# Substitutions in a nanobody against a Tudor domain-containing protein

The target is a Tudor domain-containing protein from Pseudomonadota, possibly just one domain of it.

Target sequence: MKIWLVIGALLGGAATAQAQSPGDWVLARFKNGNYWFPGVLQSVSGDRLTIQYDDGDRETLPLSSVRPYNWTIGSRVECNFKGGGKWFPGKITSLGGTALAIDYDDGDKERTKTGLCRSR

Starting nanobody, numbered sequentially along the chain: ELQLVESGGGLVQAGGSLTVSCAASGRMSDIIIGGWSRQAPGKERELVAVILGETQTLYADTVKGRFTISRDNAKNTLYLQMNSLKPEDTAMYYCAAIEDSEDLPAYWGQGTQVTVSG

Every structure and binding outcome here is a computed prediction, and nothing has been measured.

1. What does Q56Y do to the starting design? Predicted binding is unchanged. In CDR2, Q56 rests against target G23 and D24 and hydrogen-bonds to their backbone and that of W25. Tyrosine keeps the packing without the bonds, which suggests that they are dispensable. The starting design remains the current lead.

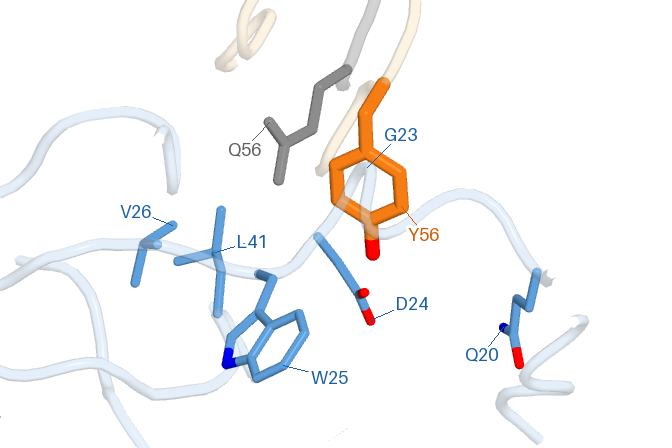
Q56Y near target G23, D24 and W25, with the old side chain gray, the new one orange and target residues blue. In every panel, a dashed line is a polar contact in that particular model; only those that persist from model to model count as bonds in the text.

2. How does L104V in CDR3 fare? It is predicted to be harmless, though no gain, and is not kept. Leucine lies against target W36, whereas the shorter valine only grazes target R67. The contact between leucine and the aromatic ring therefore seems to contribute little overall.

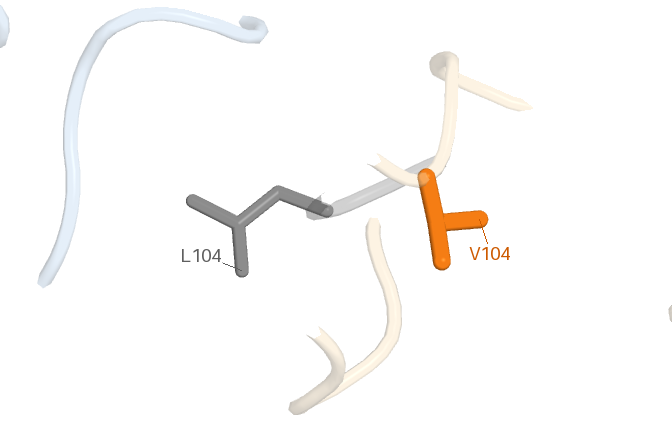
L104V, with the old binder overlaid on the new pose and no target residue close enough to draw.

3. What follows from L52I + Q56Y + L58I? Predicted binding is reduced. In the current lead, L52 touches target V26, and L58 covers target L41, S43 and V44. The mutant cannot be placed reliably. Since Q56Y is tolerated alone, the isoleucines, which branch nearer the backbone than leucine, are plausible causes, but neither is tested separately.

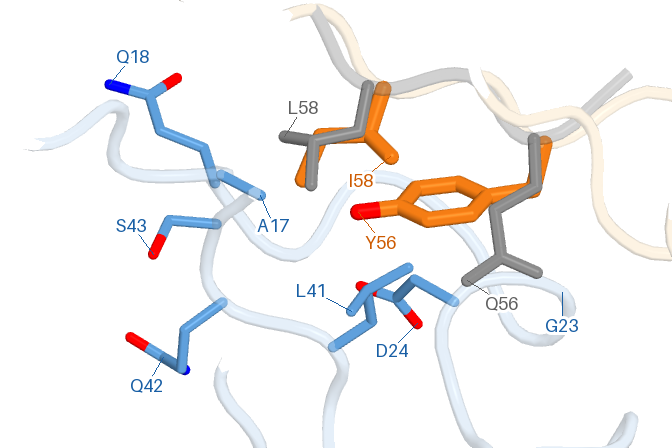
Q56Y and L58I with target G23, D24, L41, Q42 and S43.

4. Does V50M change anything? This mutant is predicted to bind more weakly. V50 in CDR2 sits against target L63, and with methionine the binding pose becomes uncertain. Both side chains are hydrophobic, so the likely problem is extra length in a space suited to a compact residue.

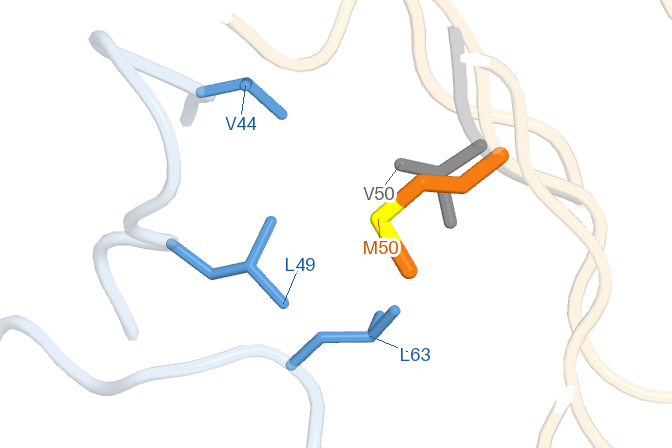
V50M beside target V44, L49 and L63.

5. What is the effect of V50M + L52W + L104F? Predicted binding is greatly reduced. The original residues meet target L63, V26 and W36, respectively, and enlarging all three leaves no dependable pose. The loss exceeds that of V50M alone, so one or both aromatic rings may add crowding.

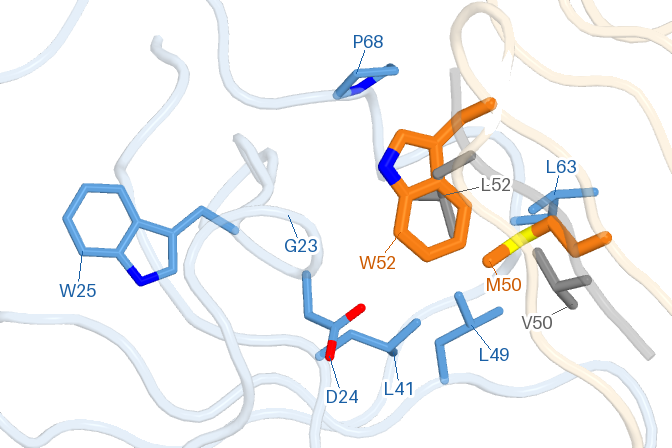
L52W and V50M among target W25, L41, L49, L63 and P68.

6. How does I32V + L58E + I98T compare with the current lead? It is predicted to be very harmful. I32 in CDR1 normally contacts target R67 and P68, and I98 in CDR3 contacts target L63 and S64. The mutant, whose placement is uncertain, shortens both and puts a charge where L58 meets target L41 and V44. Lost hydrophobic packing is a reasonable explanation, although the three effects cannot be separated.

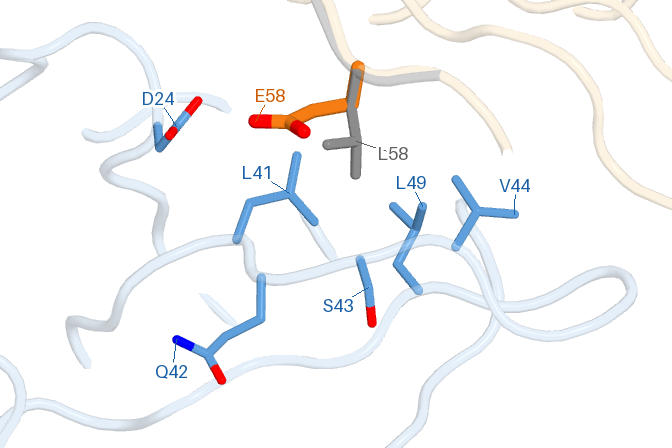
L58E overlaid on the earlier pose, near target L41, S43, V44 and L49.

7. What happens with L52R? The mutant is predicted to bind far more weakly, and no trustworthy pose emerges. Leucine offers target V26 a nonpolar partner. Arginine is longer and charged, so it probably fits poorly there, and nearby target R67 may repel it.

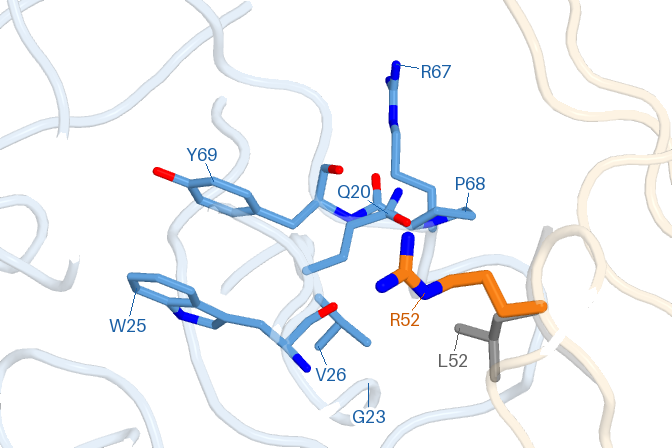
L52R overlaid on the earlier pose, with target W25, V26, R67 and P68.

8. Where does I33M + G53R + Y59L leave the design? Predicted binding is unchanged. M33 in CDR1 keeps isoleucine's contact with target L63 and adds V66. In CDR2, R53 presses on target P68, which glycine hardly reaches, and hydrogen-bonds to the backbone of target Y69. Binder residue 59 still only skims target V44, while binder A60 now packs against it. Added contacts need not bring a net benefit, and the current lead stays.

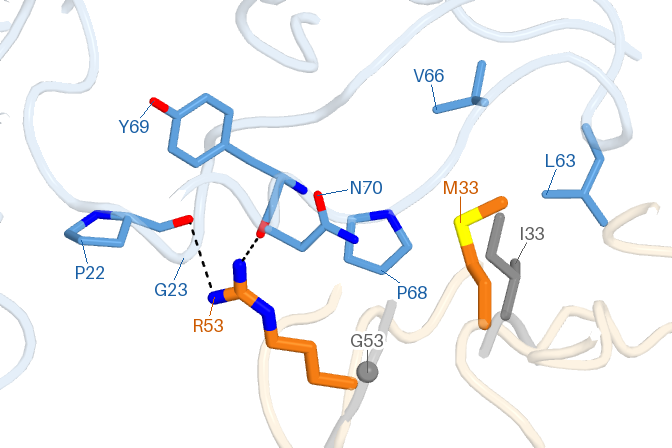
I33M and G53R beside target L63, V66, P68 and Y69.

9. What does L104S do? Predicted binding is greatly improved. Serine gives up leucine's packing on target W36 and only brushes target S64 and R67, while neighboring binder D103 gains a salt bridge to target R29. Valine also loses the W36 contact but brings no benefit, so polarity may suit this spot or help the loop form the bridge. This mutant becomes the current lead.

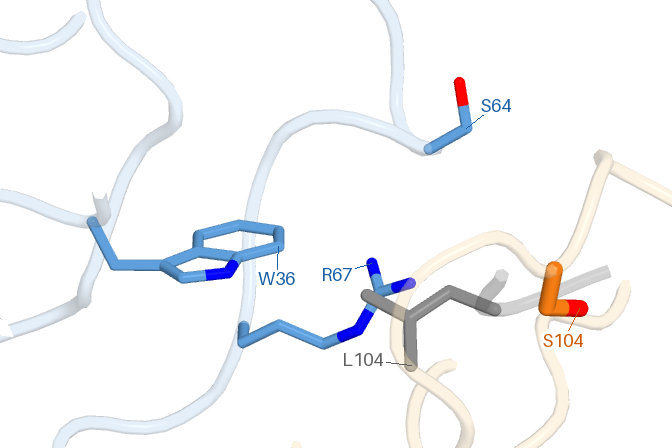
L104S with target W36, S64 and R67.

10. How does I33L + L52M + L58Y fare? It is predicted to be harmful. L33 firms up a marginal contact with target L63, and M52 does likewise with target V26, V66 and P68. However, Y58 retains only target L41, losing S43 and V44, and binder Q56 loses its bond to the backbone of target W25. These losses may outweigh the gains, but no single substitution can be blamed.

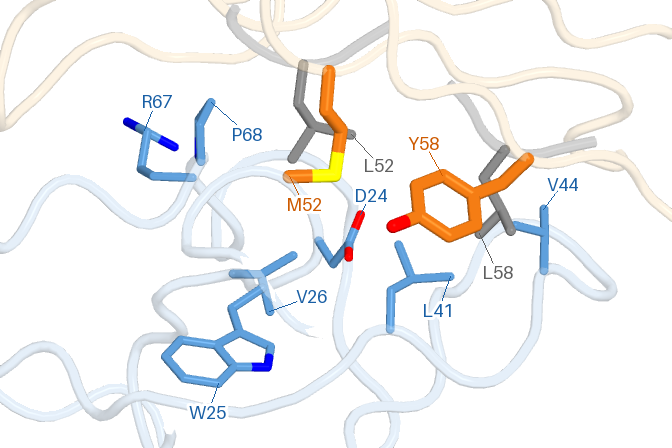
L52M and L58Y among target V26, L41, V44 and P68.

11. Does I33V make a difference? The mutant is predicted to bind more tightly. Isoleucine makes only glancing contact with target L63, V66 and R67. Valine settles onto L63, and binder L52 gains packing against target V26, V66 and R67. Removing one carbon may let the surfaces seat more closely. I33V joins L104S in the current lead.

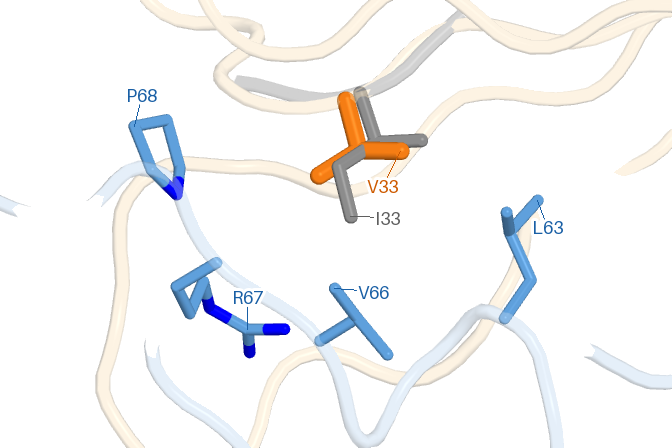
I33V near target L63, V66, R67 and P68.

12. What about V33L at the same position? Predicted binding is reduced. Leucine still meets target L63, but its neighbors rearrange: binder V50 trades target L63 for L49, and binder L52 loses target V66. Despite new contacts from binder I32 and L47, the larger side chain seems to disturb the fit, and valine stays.

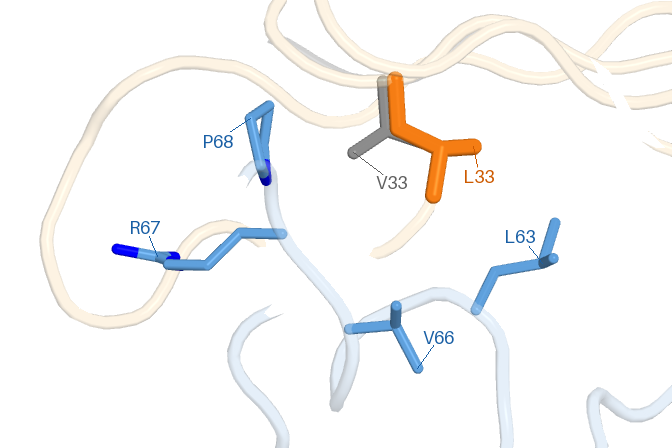
V33L near target L63, V66, R67 and P68.

13. What comes of L52V + Q56L + S104Q? The combination is predicted to be helpful. V52 keeps target V26, V66 and P68 while releasing R67, and L56 exchanges hydrogen bonds to the target backbone for packing on D24. Reaching farther than serine, Q104 lies against target W36 and R67 and hydrogen-bonds to R67 and the backbone of S64 and V66. This network may offset the loss of the bonds from binder E102 and D103 to target R29, though its contribution is not isolated. All three substitutions enter the current lead.

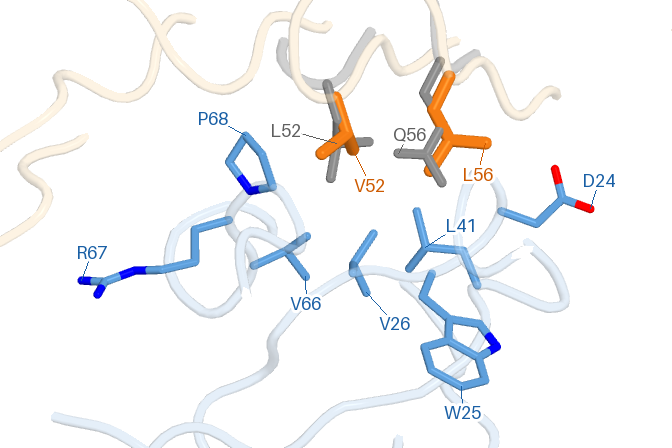
L52V and Q56L with target D24, V26, V66 and P68.

14. What does L58Y do on its own? It is predicted to be very harmful. L58 fits along the target strand from L41 through V44, and with tyrosine the complex has no reliable pose. The rigid ring and its hydroxyl probably match this patch poorly, consistent with the poorer outcome of every mutant so far that replaces L58.

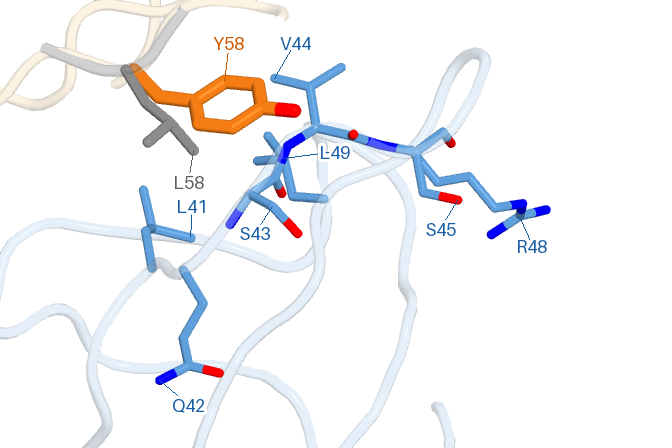
L58Y overlaid on the earlier pose, beside target L41, Q42, S43 and V44.

15. How does G35W + V50L + V52M compare? Predicted binding is sharply reduced. W35 in CDR1 packs against target L63, which glycine scarcely touches, and M52 adds target R67. Meanwhile, L50 keeps target L49 but loses L63. In the binder's framework, L47 loses target D47 and L49, and A60 loses target V44. The combined bulk may lever that edge of the nanobody away.

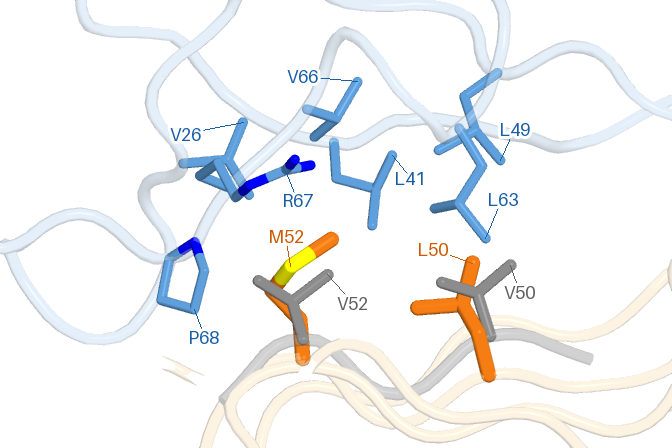
V52M and V50L among target V26, L49, L63, V66 and P68.

16. What is the result of I32E + G35W + I98S? This mutant is predicted to bind far more weakly, and its pose is unresolved. Polar residues replace I32, which rests on target R67 and P68, and I98, which rests on target L63 and S64. Tryptophan adds bulk beside that same L63. Lost packing, crowding or both could be responsible, and any attraction between E32 and target R67 is evidently not enough to compensate.

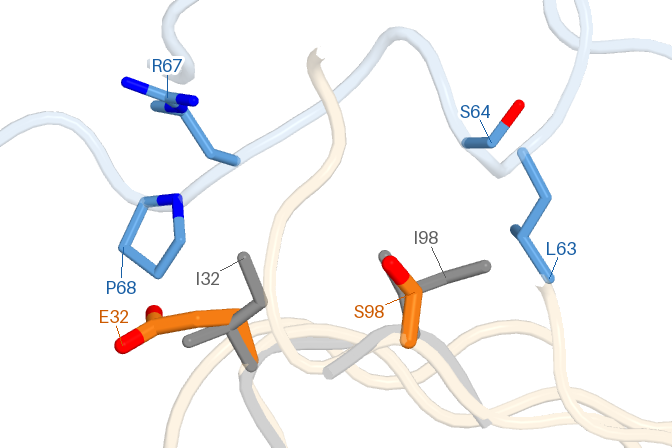
I32E and I98S overlaid on the earlier pose, with target L63, S64, R67 and P68.

17. Does D103Y matter? Predicted binding is unchanged, and the substitution is not kept. In the current lead, this CDR3 aspartate only brushes target R29, and tyrosine finds no consistent partner. With the salt bridge already gone, there is probably little to lose.

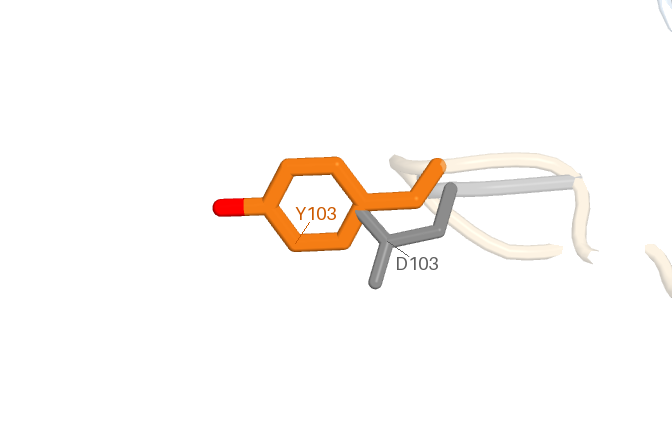
D103Y, with no target residue close enough to draw.

The best design overall carries I33V + L52V + Q56L + L104Q relative to the start. It is predicted to bind far more tightly, with a confidently modelled interface.

Final sequence: ELQLVESGGGLVQAGGSLTVSCAASGRMSDIIVGGWSRQAPGKERELVAVIVGETLTLYADTVKGRFTISRDNAKNTLYLQMNSLKPEDTAMYYCAAIEDSEDQPAYWGQGTQVTVSG

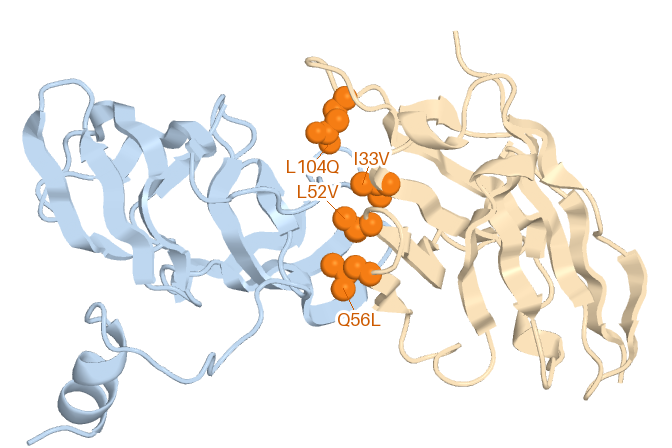
The final complex, with the target pale blue, the binder pale orange and side chains that differ from the start as orange spheres.

Against this target, the predictions favor compact hydrophobic side chains around target L63 and V26. Binder V33, V50 and I98 gather on target L63, V52 meets target V26, V66 and P68, and I32 covers target R67 and P68. Leucine is preferred at binder position 58, along the target strand from L41 to V44. Framework L47 and A60 also pack on target V44, and L47 forms a backbone hydrogen bond with target G46.

At binder position 104, the predictions favor a polar residue, with glutamine able to bond to target S64, V66 and R67. Binder position 56 appears tolerant, as does 103 once its salt bridge is absent. The clearest things to avoid are longer side chains at 33 and 50, arginine at 52 and tyrosine at 58. Tryptophan at 35 and polar replacements at 32 and 98 are also disfavored, though only on the evidence of combined substitutions.